# Designing a nanobody against the toxin ParE1/3/4

The site addressed here on ParE1/3/4, a toxin from Alphaproteobacteria, poses a problem of mixed chemistry. Exposed hydrophobic side chains lie near a group of helical arginines and a glycine-containing loop. A binder has to cover the greasy surface without cutting charged and polar groups off from their partners.

The target sequence: MKLRYSRGALADLEEIFSYIARDNPRAAARLVERIERVSSLIADQPYIGMVTRNARVRRFPIGNYLIVYEIDVDEVIIQYVRHGARRRPWEGER

The starting nanobody: QVQLQESGGGLVQAGGSLRLSCAASGSTSSINSMGWYRQAPGKQREFVAISANGGTAYAGSVKGRFTISRDNAKNTVYLQMNSLEPEDTAVYYCNVDIGLDEYWGQGTQVTVSA

Co-folded model of the target and the binder:
């Protein structure tokens, strides 16, 4: 299937990359590479992700993050990338 | 540091079963996911299965035949492979996510004869 990133997903990736790269630029680069690799896998096999309440939406885990994507007729749309916890841990410290 | 110990590969006839194991040791307090990839000769490495805190996922070619499970107390992931086919012949690699870091095992050979 065709692969597309939503504007929200691109913004999420920029925020995550910038946050991690402050202290660990190599880890940030590897995470982006992994997200791209997994997104291509999802485009080839859209139904491998974990189901949600919405029959068209699935999630796939990468590290502490979830790729949330939508399966459309002709394409997979990466809708956003979020942390597996309810909060955004890259913002929080204690 | 994290060390991965894979086992369980080997030679089996088509229709047979194997169980792969991968034990993680060292700094393992925050394992996010454990999973399996495979690489057949002349092909790119491909996804097989993953067990994460939110659930499991499988490649379409193995769904219904392979089952992933984890023993969190032992930081060990298992892959039960049933109804094996010659196309399952590959080196199987353990993949473990801890925080932002990704770790790979050395690989274990699975050979399925017709």
């Amino acid at each position: 299937m065709k692969l597309r990133y939503s504007r929200g997903a691109l913004a999420d990736l920029e925020e995550i990359f910038s946050y991690i790269a402050r202290d660990n630029p190599r880890a940030a680069a590897r995470l982006v590479e992994r997200i791209e690799r997994v997104s291509s896998l999802i485009a080839d096999q859209p139904y491998i992700g974990m189901v949600t309440r919405n029959a068209r939406v699935r999630r796939f885990p990468i590290g502490n993050y979830l790729i949330v994507y939508e399966i459309d007729v002709d394409e997979v749309i990466i809708q956003y990338v979020r942390h597996g916890a309810r909060r955004r841990p890259w913002e929080g410290e204690r | 540091q994290v060390q991965l110990q894979e086992s369980g590969g080997g030679l089996v006839q088509a229709g047979g079963s194997l169980r792969l194991s991968c034990a993680a040791s060292g700094s393992t307090s925050s394992i996010n996911s454990m999973g399996w990839y495979r690489q057949a000769p002349g092909k790119q490495r491909e996804f097989v299965a993953i067990s994460a805190n939110g659930g499991t996922a499988y490649a379409g070619s193995v769904k219904g035949r392979f089952t992933i499970s984890r023993d969190n107390a032992k930081n060990t992931v298992y892959l039960q492979m049933n109804s094996l086919e010659p196309e399952d012949t590959a080196v199987y690699y353990c993949n473990v996510d801890i925080g932002l870091d990704e770790y790979w095992g050395q690989g274990t050979q699975v050979t399925v004869s017709a």

Residues are numbered sequentially along each chain, without an antibody numbering scheme. All structures, and all verdicts on whether binding rises, falls or holds, come from computation rather than measurement. Each variant is built on and compared with the template, the best design so far.

## CDR2 and the loops around the site

The T56F mutation replaces a threonine in the binder's CDR2 that only grazes the target's Met50. Should the binder carry T56F, its affinity is predicted to hold steady, so the template stays. Phe56 makes the same marginal contact, probably because this position is too peripheral for the ring to be buried.

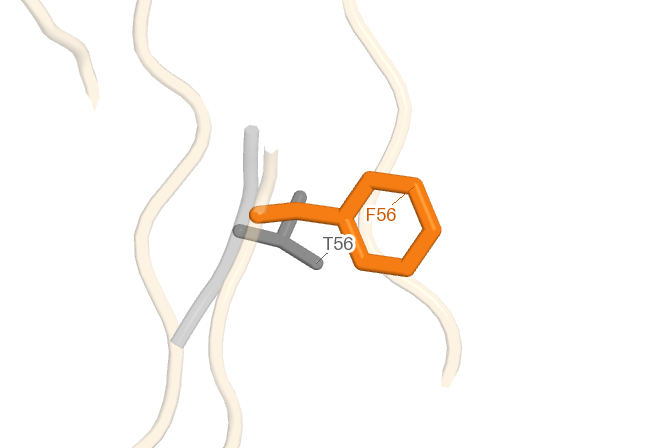
T56F, with no target residue close enough to draw; throughout the close-ups, old side chains are gray, new ones orange and target residues blue. These views use one predicted model apiece and draw its polar contacts as dashes; a bond that most other predictions lack is treated as absent in the text.

G54R and G99Y together replace two binder glycines: Gly54 in CDR2, which brushes the target's Met50, and Gly99 in CDR3, which brushes its Gly63 and Asn64. This variant is predicted to bind worse and is dropped. It has no reliable modelled pose from which to read contacts. Glycine fits tight spaces and unusual backbone angles, so either replacement could disturb its loop.

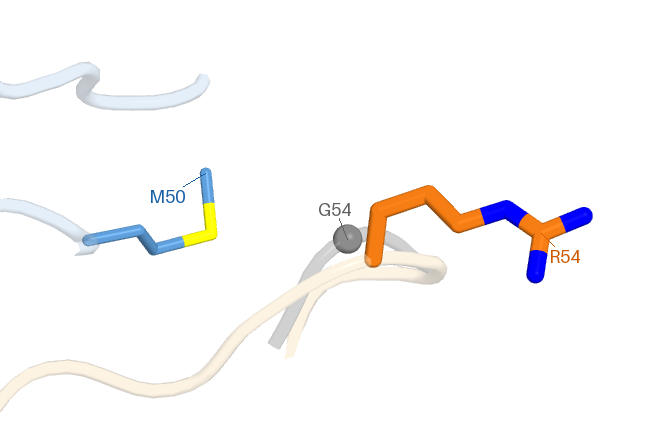
G54R near the target's Met50, with the variant laid onto the template's pose.

Y58E puts an acid in place of a CDR2 tyrosine that lightly touches the target's Ile48. In the prediction, Y58E seems to diminish affinity, and it is not kept. Its placement on the target is uncertain. A carboxylate would be a poor neighbour for isoleucine, and the lost ring may also have supported nearby binder residues.

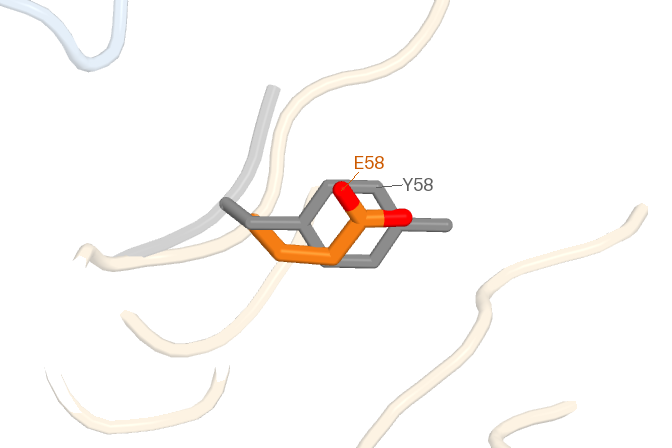
Y58E laid onto the template's pose, with no target residue near enough to draw.

A52Y enlarges a CDR2 alanine that rests against the target's Pro61. Should the binder carry this mutation, its affinity is expected to stay about the same, and Ala52 remains. The tyrosine keeps Pro61 and also reaches the target's Met50 and Leu66. The contacts do not explain why this broader coverage brings no gain.

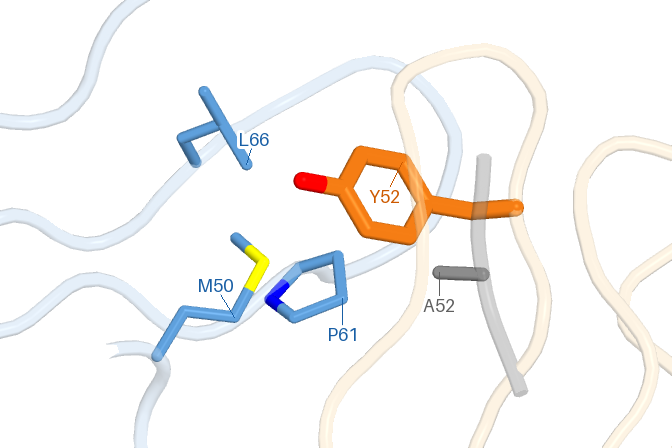
A52Y with the target's Met50, Pro61 and Leu66.

## The arginine-rich helix and the loop beside it

N32G and E102P come as a pair. The binder's Asn32, in CDR1, lies against the target's Gly63 and Asn64 and hydrogen-bonds to the latter, while Glu102, in CDR3, leans on the target's Arg34 and forms salt bridges with Arg34 and Arg37. The variant is predicted to bind worse and is set aside. No dependable pose emerges. Both mutations remove polar partners and alter backbone flexibility, so either could be responsible.

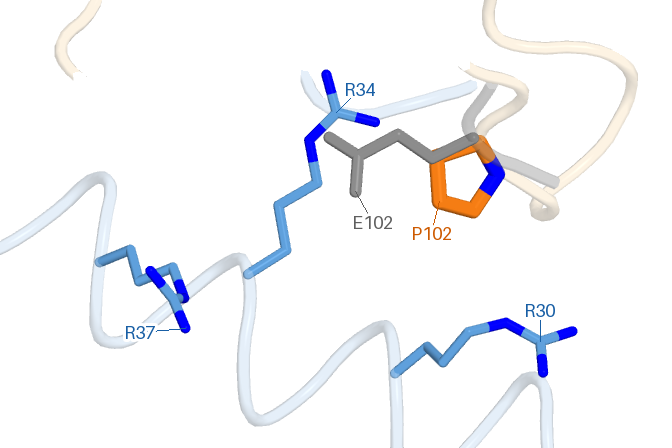
E102P with the target's Arg30, Arg34 and Arg37.

D101E lengthens a CDR3 acid that only just reaches the target's Arg30. D101E seems to leave computed affinity intact, and the template keeps aspartate. Glu101 does form a salt bridge with Arg30. Such a pair may pay back little more than the cost of shedding water and ordering two flexible side chains.

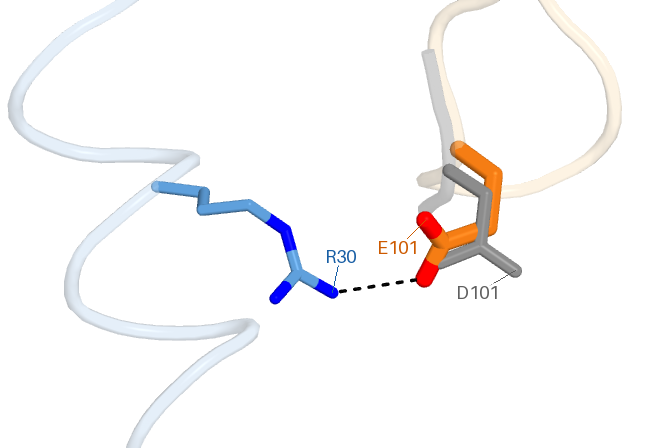
D101E beside the target's Arg30.

## CDR2 along the hydrophobic patch

A52L and A59Y enlarge two CDR2 alanines, the first in contact with the target's Pro61 and the second skimming its Gln45. Should the binder carry both, its affinity is predicted to fall, so neither is adopted. The complex cannot be modelled with confidence. Since position 52 accepts tyrosine, size alone there is an unlikely explanation, but leucine's branched shape and the new ring at 59 both remain suspects.

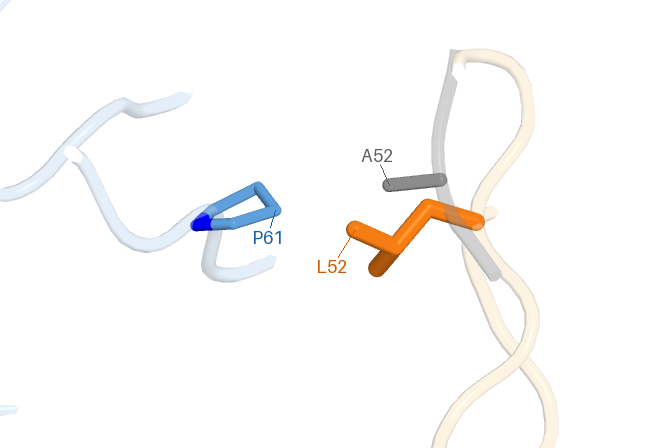
A52L beside the target's Pro61.

Y58F removes only the hydroxyl from the binder's Tyr58, the residue at the edge of the target's Ile48. The Y58F variant is predicted to bind about as well, leaving the template unchanged. Phe58 retains the faint contact. Read alongside Y58E, this suggests that the hydroxyl is dispensable, and that the aromatic ring or the absence of negative charge is what matters.

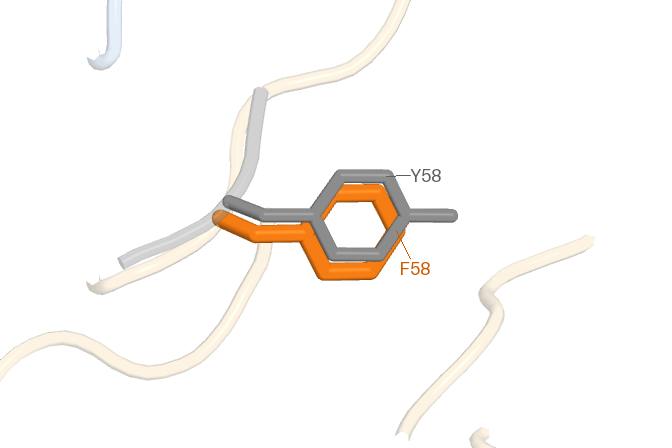
Y58F, with no target residue within drawing range.

## CDR3 against the helices

L100I changes the shape of a CDR3 leucine that sits against the target's helical Ile20. L100I seems to enhance predicted affinity, and this variant becomes the template. Ile100 keeps the Ile20 contact, and its backbone now hydrogen-bonds to the target's Arg34. Isoleucine is as large as leucine but branches closer to the backbone, which may settle the loop into a better fit.

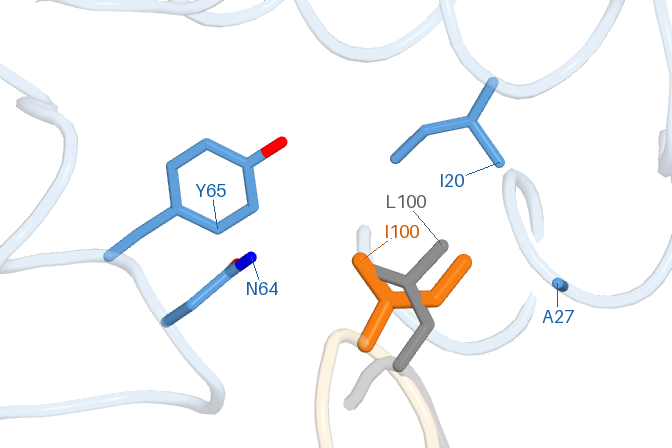
L100I among the target's Ile20, Ala27, Asn64 and Tyr65.

## Around Met50, Pro61 and Gly63

G54L, made alone, adds a hydrophobic side chain where the binder's Gly54 brushes the target's Met50. Should the binder carry G54L, its affinity is predicted to fall sharply, and the mutation is discarded. There is no trustworthy pose. Leucine would seem a good match for methionine, so the likelier trouble is that CDR2 needs glycine's small size or backbone freedom here. That would also fit the earlier variant containing G54R.

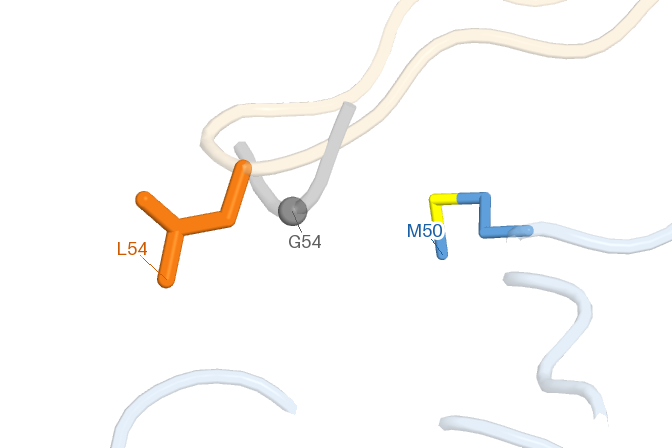
G54L near the target's Met50, shown by laying the variant onto the template's pose.

I50H and D97S alter two loops at once. In this template, Ile50 of CDR2 covers the target's Phe60 and Pro61, while Asp97 of CDR3 forms a salt bridge with the target's Arg34 and both touches Gly63 and hydrogen-bonds to its backbone. The variant is predicted to bind worse and is not carried forward.

His50 keeps Pro61 but loses Phe60. Ser97 offers Arg34 only a hydrogen bond and lets go of Gly63, and the bond from the binder's Ile100 backbone to Arg34 disappears too. Hydrophobic cover and charge pairing decline together, so their shares of the loss cannot be separated.

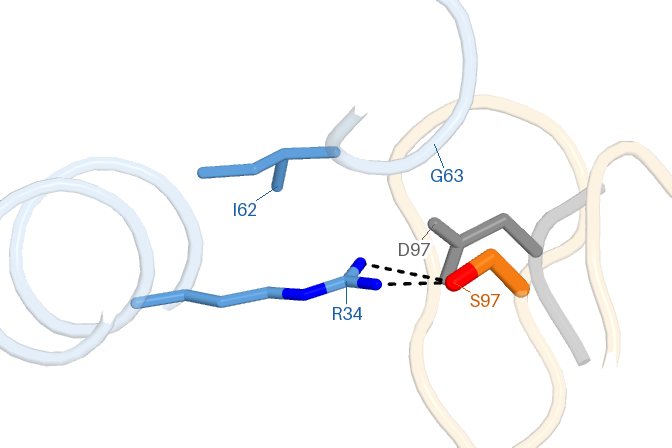
D97S with the target's Arg34, Ile62 and Gly63.

S33N replaces a CDR1 serine that has no consistent contact with the target. S33N seems to enhance affinity in the model, and it joins L100I in the template. Asn33 lies against the target's Pro61 and hydrogen-bonds to the backbone of Gly63, plausibly because its amide spans a gap that serine cannot.

The binder's Ile100 also gains contact with the target's Tyr65 while losing its backbone bond to Arg34. That bond is therefore probably not essential, and one mutation can evidently shift contacts in another loop.

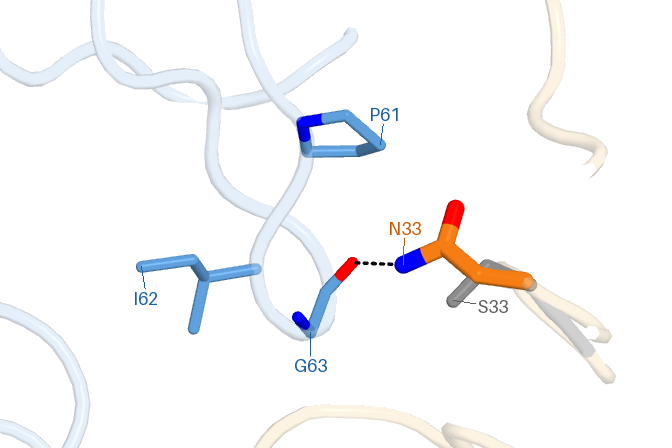
S33N alongside the target's Pro61, Ile62 and Gly63.

## The Asn64 loop

N32L substitutes a hydrophobic residue of similar size for the binder's Asn32, which now touches the target's Gly63 and Asn64 without its original hydrogen bond. Should the binder carry N32L, its affinity is expected to fall, so asparagine stays. Leu32 touches the same residues, and the contacts alone do not account for the loss. An amide may simply suit this polar loop better, in keeping with the earlier result for the pair containing N32G.

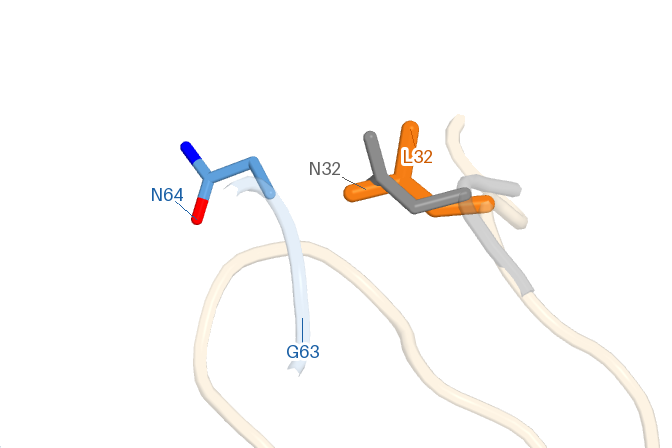
N32L against the target's Gly63 and Asn64.

G99K adds a long, positive side chain to the binder's Gly99, which in the current template makes a backbone-to-backbone hydrogen bond with the target's Asn64. The G99K variant is predicted to bind about as well and is not retained. Lys99 preserves that bond and adds no contact. Its side chain probably points toward solvent, and this position evidently does not require glycine.

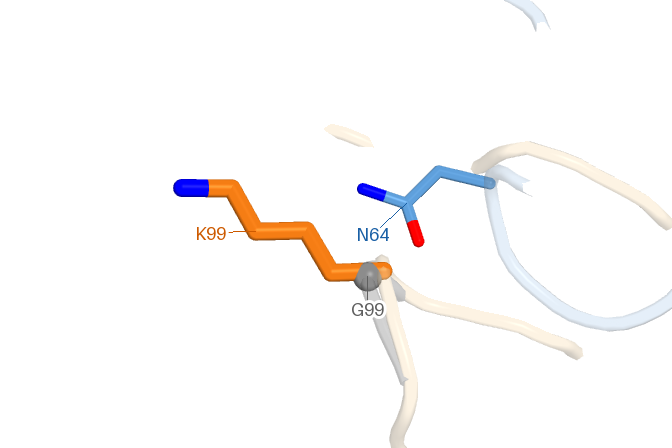
G99K beside the target's Asn64.

## CDR2 near Ile48 and Met50

T56K places a positive charge at the binder's Thr56, on the fringe of the target's Met50. T56K seems to leave predicted affinity intact, and threonine is kept. Lys56 grazes Met50 just as lightly, presumably leaving its charge in water.

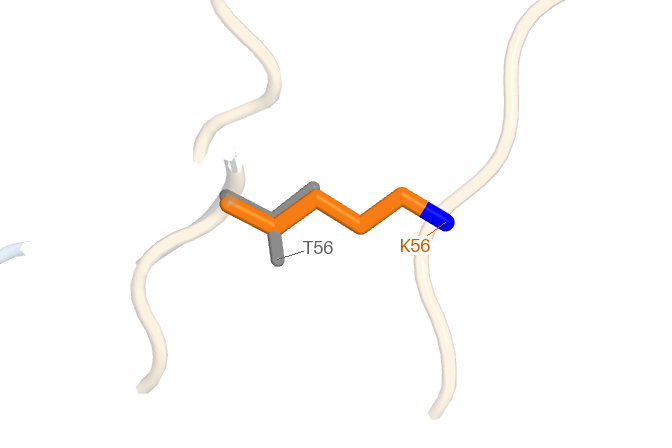
T56K, with no target residue close enough to show.

T56N exchanges the same threonine, with its slight Met50 contact, for a neutral amide. Should the binder carry T56N, its modelled affinity holds steady, and so does the template. Asn56 is no more engaged with the target. Aromatic, charged and polar replacements all behave alike, as one would expect of a mostly exposed position.

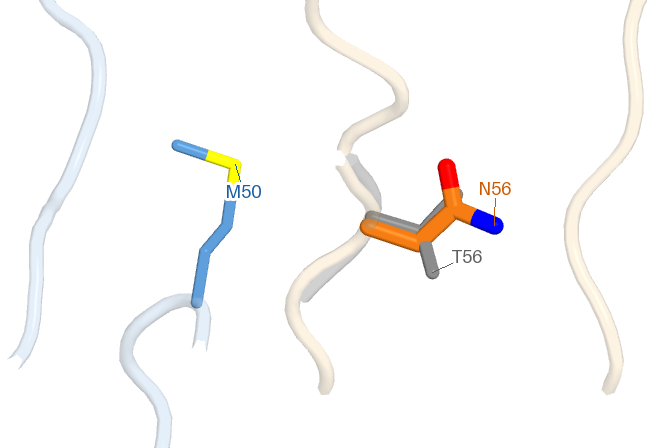
T56N near the target's Met50.

A57V and G99R combine a change in CDR2, where Ala57 touches the target's Phe60, with one in CDR3, where Gly99 bonds backbone to backbone with the target's Asn64. This variant is predicted to bind better, and both mutations enter the template.

Val57 keeps Phe60 and extends to the target's Ile48, while Arg99 maintains the existing backbone bond. The added hydrophobic contact is an attractive explanation, especially as lysine at 99 makes little difference. Neither mutation is tested alone, however, so the gain belongs to the pair.

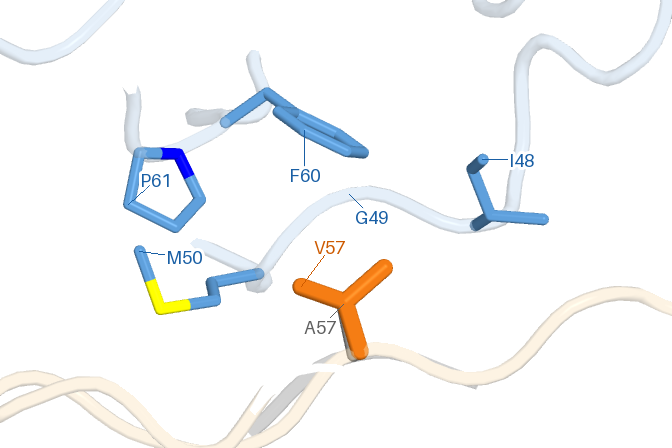
A57V with the target's Ile48, Gly49, Met50, Phe60 and Pro61.

## What the target asks of a binder

The best design overall carries S33N, A57V, G99R and L100I. It is predicted to bind far better than the starting nanobody, and its interface is modelled with confidence.

Its sequence: QVQLQESGGGLVQAGGSLRLSCAASGSTSSINNMGWYRQAPGKQREFVAISANGGTVYAGSVKGRFTISRDNAKNTVYLQMNSLEPEDTAVYYCNVDIRIDEYWGQGTQVTVSA

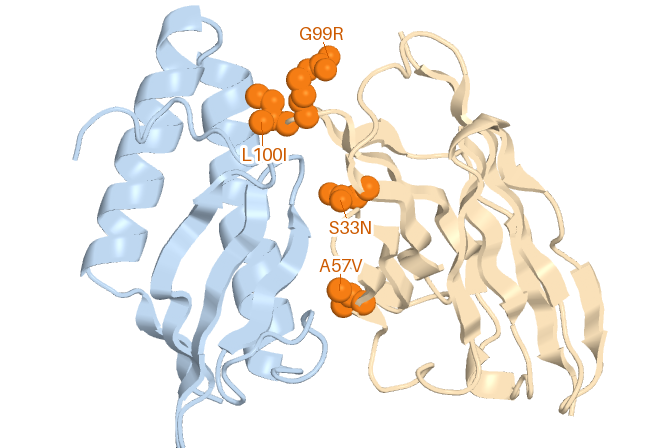
The whole final complex, with the target in pale blue, the binder in pale orange and side chains that differ from the start as orange spheres.

The predictions favor nonpolar side chains over the target's Leu41, Ile48, Phe60 and Pro61, a patch covered by the binder's framework Phe47 together with Ile50, Ala52 and Val57. Against the target's Ile20 and Tyr65, they prefer isoleucine to leucine at binder position 100.

At the target's Gly63 and Asn64, they favor asparagines at binder positions 32 and 33, supported by hydrogen bonds from Asp97 and the backbone of residue 99. The backbone of the binder's Gly60 also bonds to the target's Gln45. Acids face the arginines: the binder's Asp97 pairs with Arg34, Glu102 with Arg34 and Arg37, and Asp101, in the final model, with Arg30. Keeping Asp97 and Glu102 is prudent, although each is replaced only alongside another mutation.

Binder position 56 is permissive, and extra reach at 52 or 101 brings no predicted benefit. The predictions argue against a bulky residue in place of the binder's Gly54, an acid in place of its aromatic residue at 58, and leucine in place of its Asn32.